The target is a bacterial YcfA family protein.

Target sequence: MAIDFFKIRGLTAGEIIGALLADGFVWRKSRRGTSHRRYFHNDGRRVTVAFHGANTTFVPKTLKSMVEEQAGWTEDDLVRLGLMKR

Starting minibinder sequence: ETYTLTLDDVTITLDPDEPPIIIDVVLTSEEAKRNIGEFVARLKRLLREFLESVGATDIKITARPFDDGSIDIDVKYRNKNGEKRVIFIEVV

Predicted structure:
Amino acid sequence: MAIDFFKIRGLTAGEIIGALLADGFVWRKSRRGTSHRRYFHNDGRRVTVAFHGANTTFVPKTLKSMVEEQAGWTEDDLVRLGLMKR
Amino acid sequence: ETYTLTLDDVTITLDPDEPPIIIDVVLTSEEAKRNIGEFVARLKRLLREFLESVGATDIKITARPFDDGSIDIDVKYRNKNGEKRVIFIEVV
Repeated sequence: MAIDFFKIRGLTAGEIIGALLADGFVWRKSRRGTSHRRYFHNDGRRVTVAFHGANTTFVPKTLKSMVEEQAGWTEDDLVRLGLMKR
Repeated sequence: ETYTLTLDDVTITLDPDEPPIIIDVVLTSEEAKRNIGEFVARLKRLLREFLESVGATDIKITARPFDDGSIDIDVKYRNKNGEKRVIFIEVV
């Protein structure tokens, strides 16, 4: 059940944000101007995305934090959301 | 009931039974900024001790720093009535 991060290592900020919106997260603009966008879900999840343009990619530790710890996604979720192929 | 918590130049006001979902914290103390890890540890301890004092259980407080200097602090707990609550704190 562990996520195969090698398969998703190239995910961009645009792709992740699209999946967050599809999974019911909403963006709340910060009062402070920042590149870090915070996406909130009514079930108590928050995902923070360092957004430097839709093509931004992430080092493995950051990608794992965003996907696994913050979004709480499993491989089944990633496939459902179009971020991973089985 | 609404409570006021103070740490250095930061004040947080909340009802632990029905808290606000999002709390923005602006840190203006230069000493706290220079030692942000200690400030965050003190804030987490203050929040935990407060929540325990008002009957909260299952308290989980996590902090995640970012390279823009901001910090996400997620506070999850059950209030005194057993209801799950989440507070999203942004320290800037």

All structures and binding outcomes here are computed predictions, and none comes from an experiment.

The first variant, Thr13Val + Phe66Leu + Val86Ser, is a predicted loss against the starting design, which remains the parent. In that design, binder Phe66 rests against target His36 and Thr48, and binder Val86 against target Gly44, while binder Thr13 has no consistent partner. The variant cannot be placed reliably on the target, so reduced nonpolar packing is only a possible explanation.

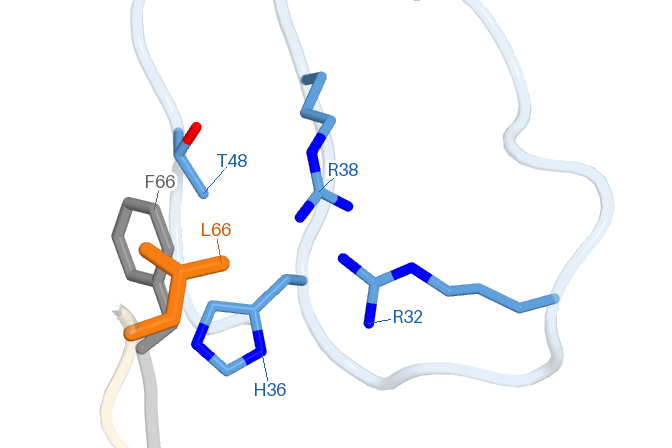
Phe66Leu with target Arg32, His36, Arg38 and Thr48, showing the old side chain in gray, the new one in orange and target residues in blue. In every panel, a dashed line is a polar contact in that particular model; the text goes by what most predictions agree on, which may be fewer bonds.

Pro20Met + Asp24Glu + Val92Phe gives a large predicted gain and becomes the parent. On the binder's third strand, Asp24 forms salt bridges with target Arg28 and Arg31. The longer glutamate keeps the Arg31 bridge, hydrogen-bonds to target Ser30 and lies against both. Binder Phe92 meets target Arg32 as the valine does, but offers a flat ring, a good surface for arginine. Binder Met20 only grazes target His41 and Asn42. Together, the replacements apparently outweigh hydrogen bonds lost from binder Lys76 and Ile89.

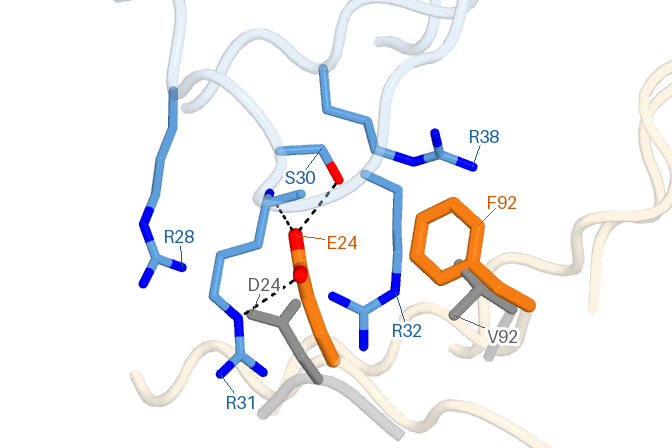
Asp24Glu and Val92Phe with target Arg28, Ser30, Arg31 and Arg32.

Met20Arg + Asp72Ala + Ile73Asn is predicted to be severely damaging. In the parent's fifth strand, Asp72 pairs with target Arg38 and Arg46, and the backbone of binder Ile73 also bonds to that Arg46. No dependable complex emerges, but removing an acid and adding an arginine plausibly suits this basic surface poorly.

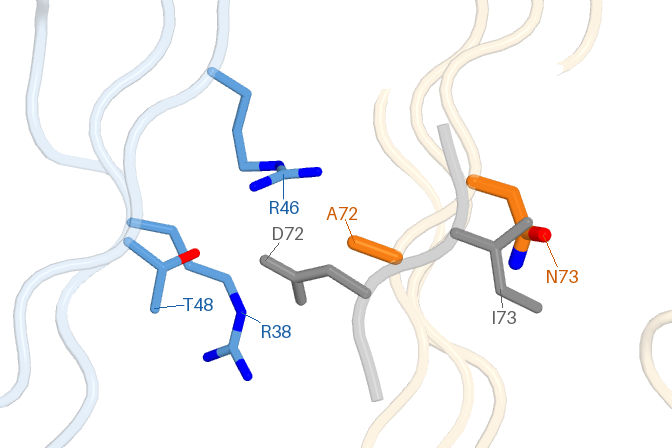
Asp72Ala and Ile73Asn with target Arg38, Arg46 and Thr48.

Phe66Asn, on the fourth strand, is predicted to be advantageous and is carried forward. The ring's packing against target His36 and Thr48 disappears, and the asparagine merely brushes target Arg38. The binder shifts, however, settling its Met20 onto target Phe40, His41 and Asn42 while giving up a few contacts elsewhere. The benefit probably comes from this new seating more than from any bond the asparagine makes.

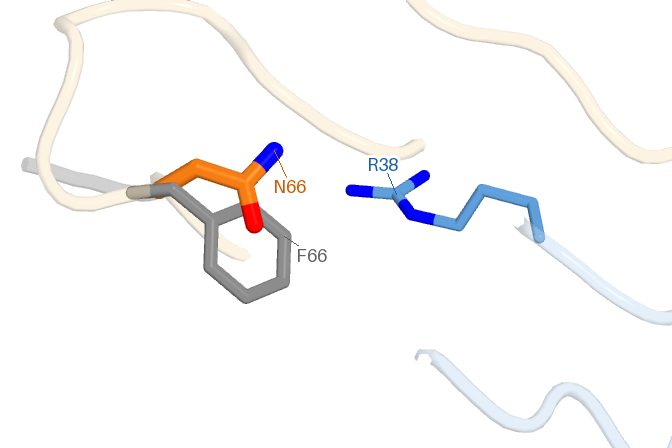
Phe66Asn with target Arg38, the old binder superimposed on the new pose.

Met20Phe brings a predicted loss, so methionine stays. The ring still reaches target His41 and Asn42 but exchanges target Phe40 for Val26, and binder Lys76 and Val86 lose their packing against target Gly44 and Asn42, respectively. A flexible side chain may fit beside this target loop more easily than a rigid ring.

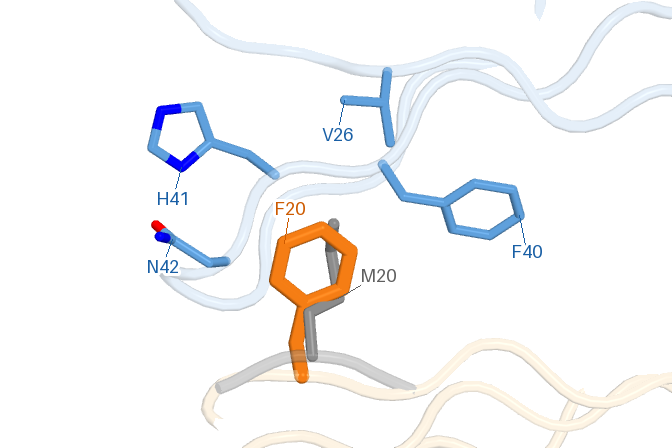
Met20Phe with target Val26, Phe40, His41 and Asn42.

With Glu18Ala + Ile22Val + Asp74Thr + Glu90Tyr comes a predicted gain, and this variant becomes the parent. On the binder's sixth strand, Glu90 forms salt bridges with target Arg32 and Arg38; tyrosine instead lies against both and hydrogen-bonds to Arg32. Binder Thr74 likewise trades a salt bridge with target Arg46 for a hydrogen bond. Binder Val22 preserves the packing against target Arg28 and Phe40, and binder position 18 has no lasting contact either way. No single replacement can take the credit, but the target's arginines evidently do not need an acid at every facing position.

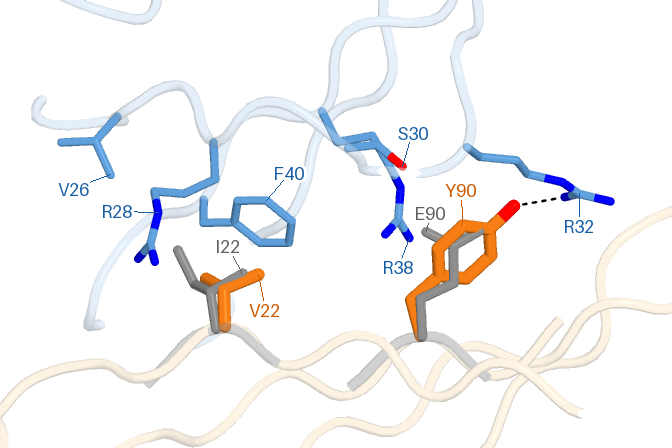
Glu90Tyr and Ile22Val with target Arg28, Arg32, Arg38 and Phe40.

Glu24Gln + Asp68Asn + Phe92Ile produces a large predicted loss. The amides neutralize binder acids that pair with target Arg31 and Arg32, and isoleucine removes the ring beside the latter. All three could loosen the hold on this target loop, though the variant has no trustworthy pose to confirm it.

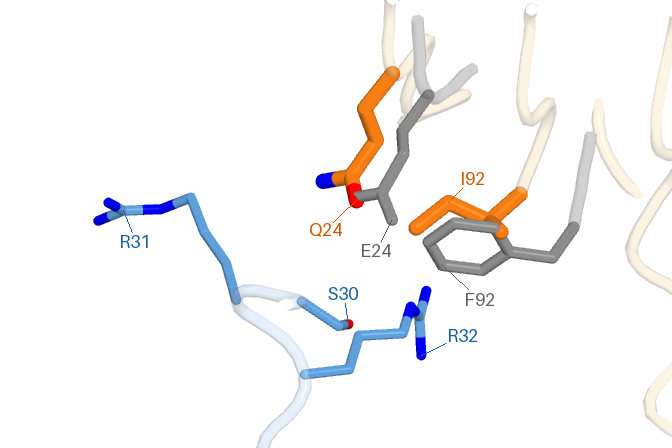
Glu24Gln and Phe92Ile with target Ser30, Arg31 and Arg32.

Asp68Ser + Lys76Ile + Val86Phe + Phe88Tyr is predicted to be very damaging. In the parent, Lys76 bonds to the backbone of target Asp43, Val86 touches target Asn42, and Phe88 covers target Phe40, Gly44 and Arg45. Extra bulk may crowd this patch, and serine cannot keep binder Asp68's salt bridge to target Arg32. The variant's placement is too uncertain to separate these effects.

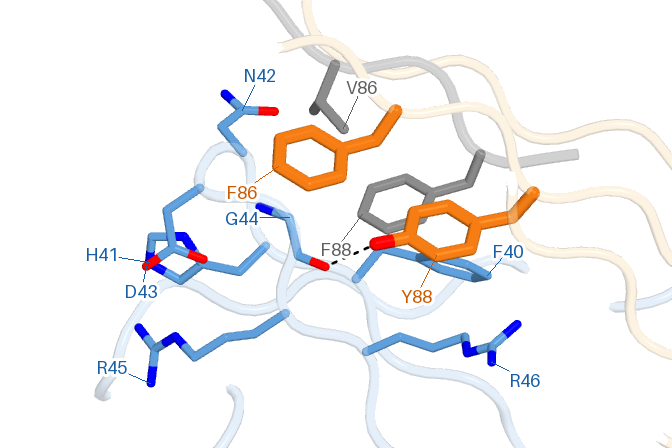
Phe88Tyr and Val86Phe with the target stretch from Phe40 to Arg46.

For Val22Leu + Glu24Met + Lys76Arg + Phe88Arg, the predicted loss is again large, and no clear binding mode appears. Methionine cannot reproduce binder Glu24's salt bridge with target Arg31, and arginine at binder position 88 would put positive charge near target Arg45. These look more disruptive than the two conservative replacements, though none is tested alone.

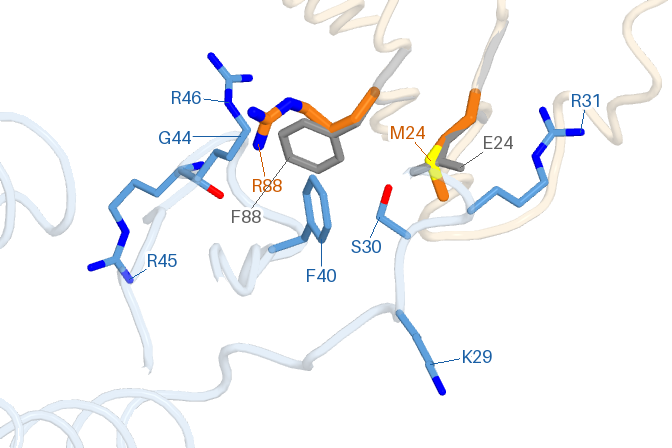
Glu24Met and Phe88Arg overlaid on the earlier design's pose, with target Ser30, Arg31, Phe40 and Arg45.

Glu24Asp + Lys76Tyr + Val86Ser + Tyr90Gln also carries a heavy predicted loss. The binder's acid at position 24 becomes shorter, its ring against target Arg32 and Arg38 goes, and its partners for target Asn42 and Asp43 both change. Without a reliable model of the complex, weakening at both target loops is only an inference.

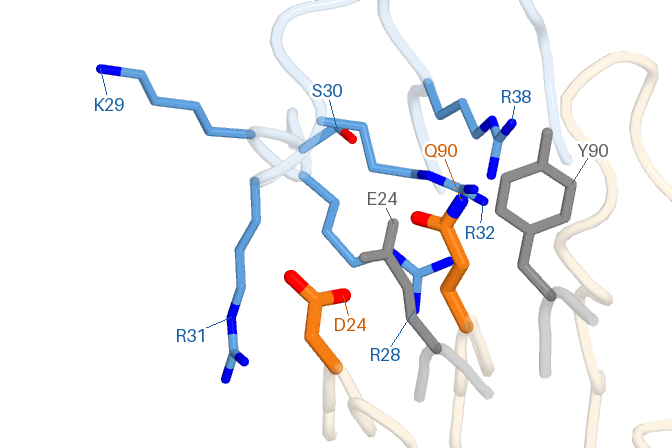
Glu24Asp and Tyr90Gln with target Ser30, Arg31, Arg32 and Arg38.

Asp68Glu alone is predicted to be strongly damaging. From its binder loop, the aspartate pairs with target Arg32, whereas glutamate engages target Thr34, His36 and Arg38. Although some contacts form elsewhere, binder Asp72 loses its bridge to target Arg38, binder Arg64 its bridge to target Glu69, and binder Tyr90 its hydrogen bond to target Arg32. One extra methylene seems enough to redirect the charge and unsettle the surrounding network.

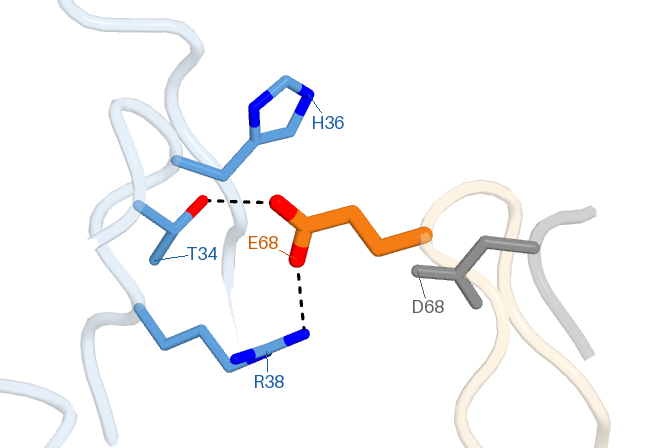
Asp68Glu with target Thr34, His36 and Arg38, the old binder superimposed on the new pose.

Glu24Thr + Lys76Phe + Tyr90Glu + Phe92Val results in a large predicted loss. Threonine hardly reaches target Arg31, giving up the glutamate's bonds there and at target Ser30. Binder Glu90 pairs with target Arg38 but lacks the tyrosine's hold on target Arg32, which binder Val92 still touches. Binder Phe76 leans on target Asp43 and Gly44 without the lysine's hydrogen bond. A poorer grip on target Ser30 through Arg32 is a likely cause.

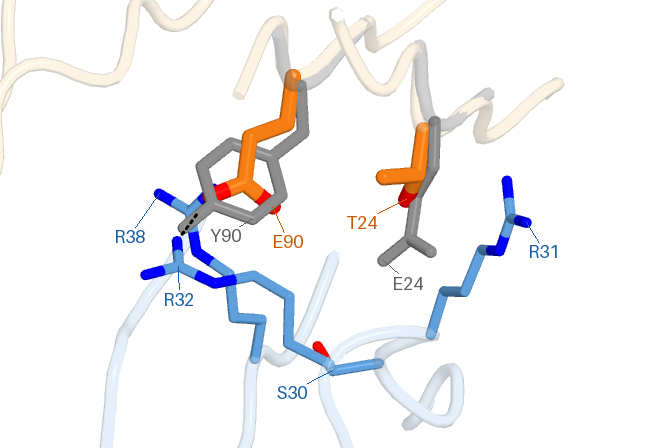
Glu24Thr and Tyr90Glu with target Ser30, Arg31, Arg32 and Arg38.

Glu24Asp + Asp68Gln + Val86Phe + Phe88Ala is predicted to be highly damaging, and its position on the target is unresolved. Alanine would leave target Phe40, Gly44 and Arg45 less covered, while the binder acids serving target Arg31 and Arg32 are shortened and neutralized, respectively. Any of these could contribute.

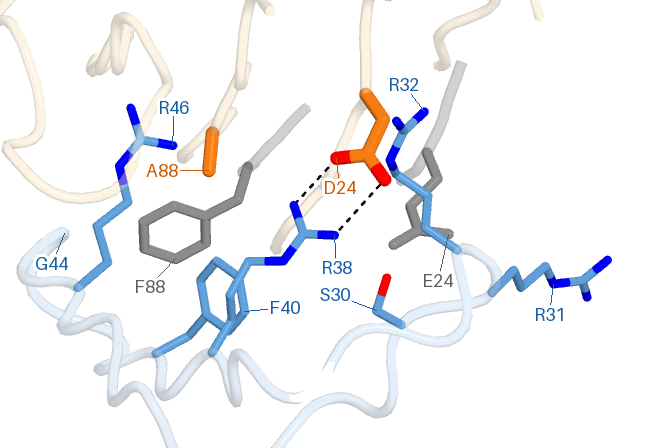
Phe88Ala and Glu24Asp with target Ser30, Arg31, Phe40 and Gly44.

Met20Gln + Val26Gln + Ser70Glu + Tyr90Asp shows a steep predicted loss. Binder Glu70 and Asp90 each pair with target Arg32 and Arg38, but the tyrosine's packing and binder Asp68's salt bridge vanish. Binder Gln20 bonds to the backbone of target His41 in place of methionine's broader packing, and binder Gln26 finds no stable partner. Added salt bridges apparently cannot make up for what is lost.

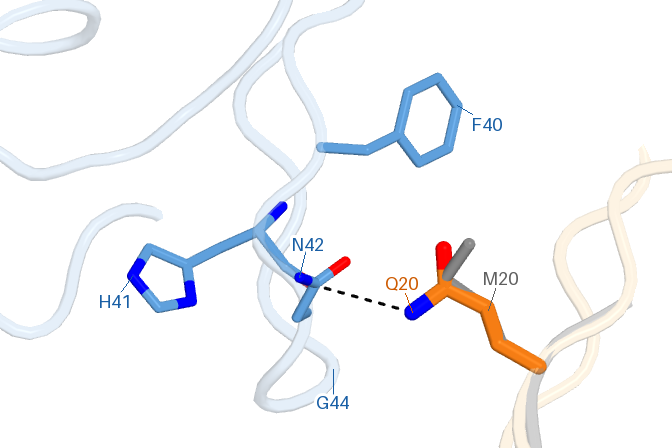
Met20Gln with target Phe40, His41 and Asn42, the old binder superimposed on the new pose.

Met20Gln + Glu24Thr + Lys76Tyr + Phe92Val is another large predicted loss, with no convincing docked structure. It alters the parent's contacts with target Phe40 through Asp43 while removing the acid at target Arg31 and a ring at target Arg32, so the harm may be spread across the site.

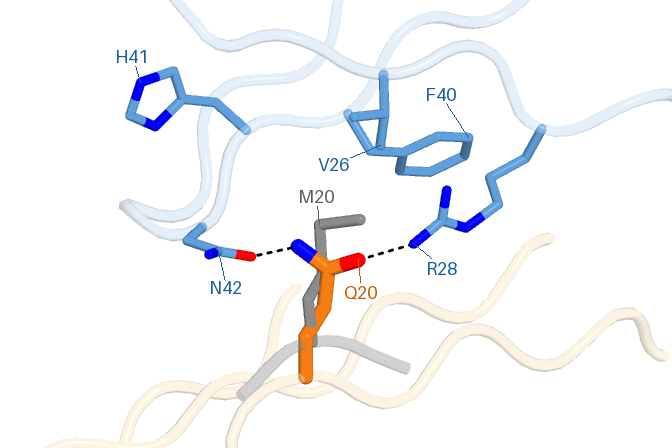
Met20Gln with target Val26, Arg28, Phe40, His41 and Asn42.

Phe92His by itself is predicted to be severely damaging. Histidine still lies against target Arg32, though the salt bridge from binder Arg64 to target Glu69 is lost. A smaller, more polar ring may be a poorer partner for arginine, but the contacts do not fully explain so large an effect.

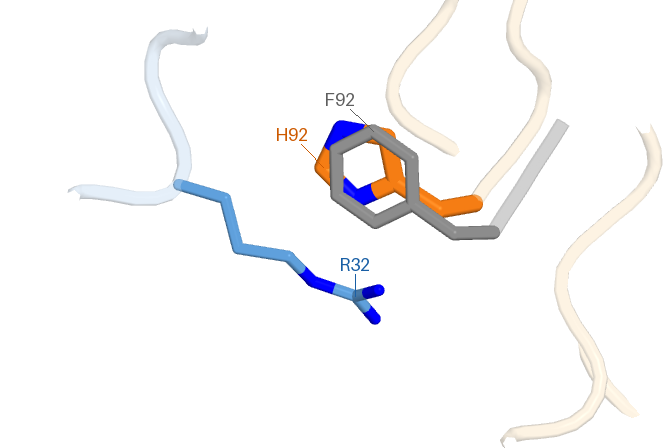
Phe92His with target Arg32.

Asp72Ile leads to a large predicted loss, and the parent is kept. The binder's aspartate bridges target Arg38 and Arg46, whose charges isoleucine cannot balance. The variant has no well-defined pose, but as a lone replacement it suggests that this carboxylate is an anchor.

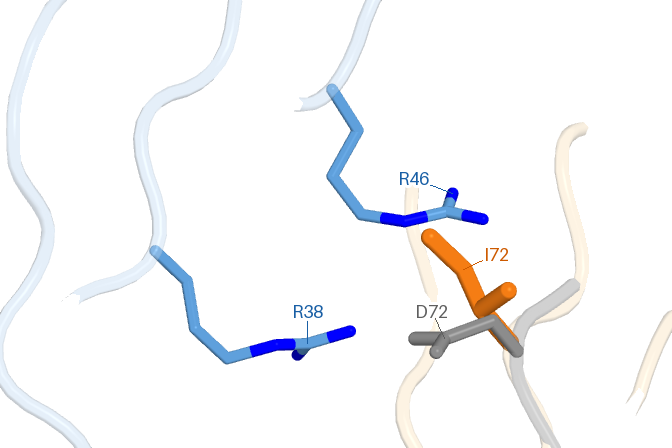
Asp72Ile overlaid on the earlier design's pose, with target Arg38 and Arg46.

The best design overall carries Glu18Ala + Pro20Met + Ile22Val + Asp24Glu + Phe66Asn + Asp74Thr + Glu90Tyr + Val92Phe. It represents a large predicted gain over the start, and its interface is modelled with confidence.

Final sequence: ETYTLTLDDVTITLDPDAPMIVIEVVLTSEEAKRNIGEFVARLKRLLREFLESVGATDIKITARPNDDGSIDITVKYRNKNGEKRVIFIYVF

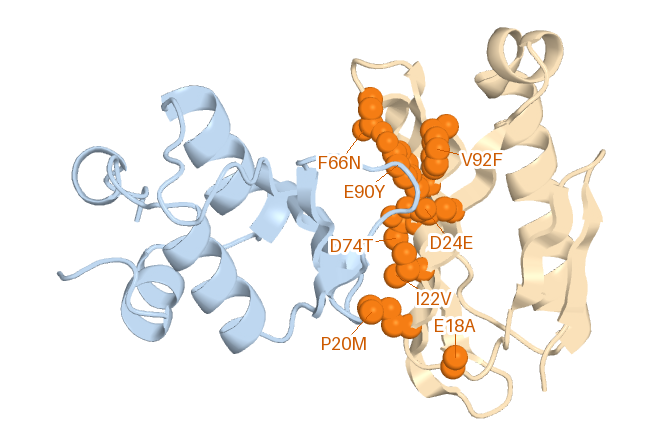
The whole final complex, with the target in pale blue, the binder in pale orange and side chains that differ from the start as orange spheres.

Against this target, the predictions favor a sheet that meets arginines with precisely placed acids and aromatic rings. Single replacements give the clearest support to binder Asp72 between target Arg38 and Arg46, and to binder Asp68 and Phe92 at target Arg32. They also favor flexible Met20 against target Phe40 through Asn42, and asparagine over phenylalanine at binder position 66. Combined replacements point, less directly, to binder Glu24 at target Ser30 and Arg31, Tyr90 across target Arg32 and Arg38, and Phe88 over target Phe40, Gly44 and Arg45. The binder's small nonpolar Val22 and Val86, hydrogen-bonding Thr74 and Lys76, and salt-bridging Arg64 complete the interface.

The predictions argue against neutralizing the acids at binder positions 24, 68 and 72, or exchanging the rings at 88, 90 and 92 for small, polar or charged side chains. Even a replacement that keeps the charge or adds salt bridges can be a predicted loss, so reach and packing appear to matter alongside charge.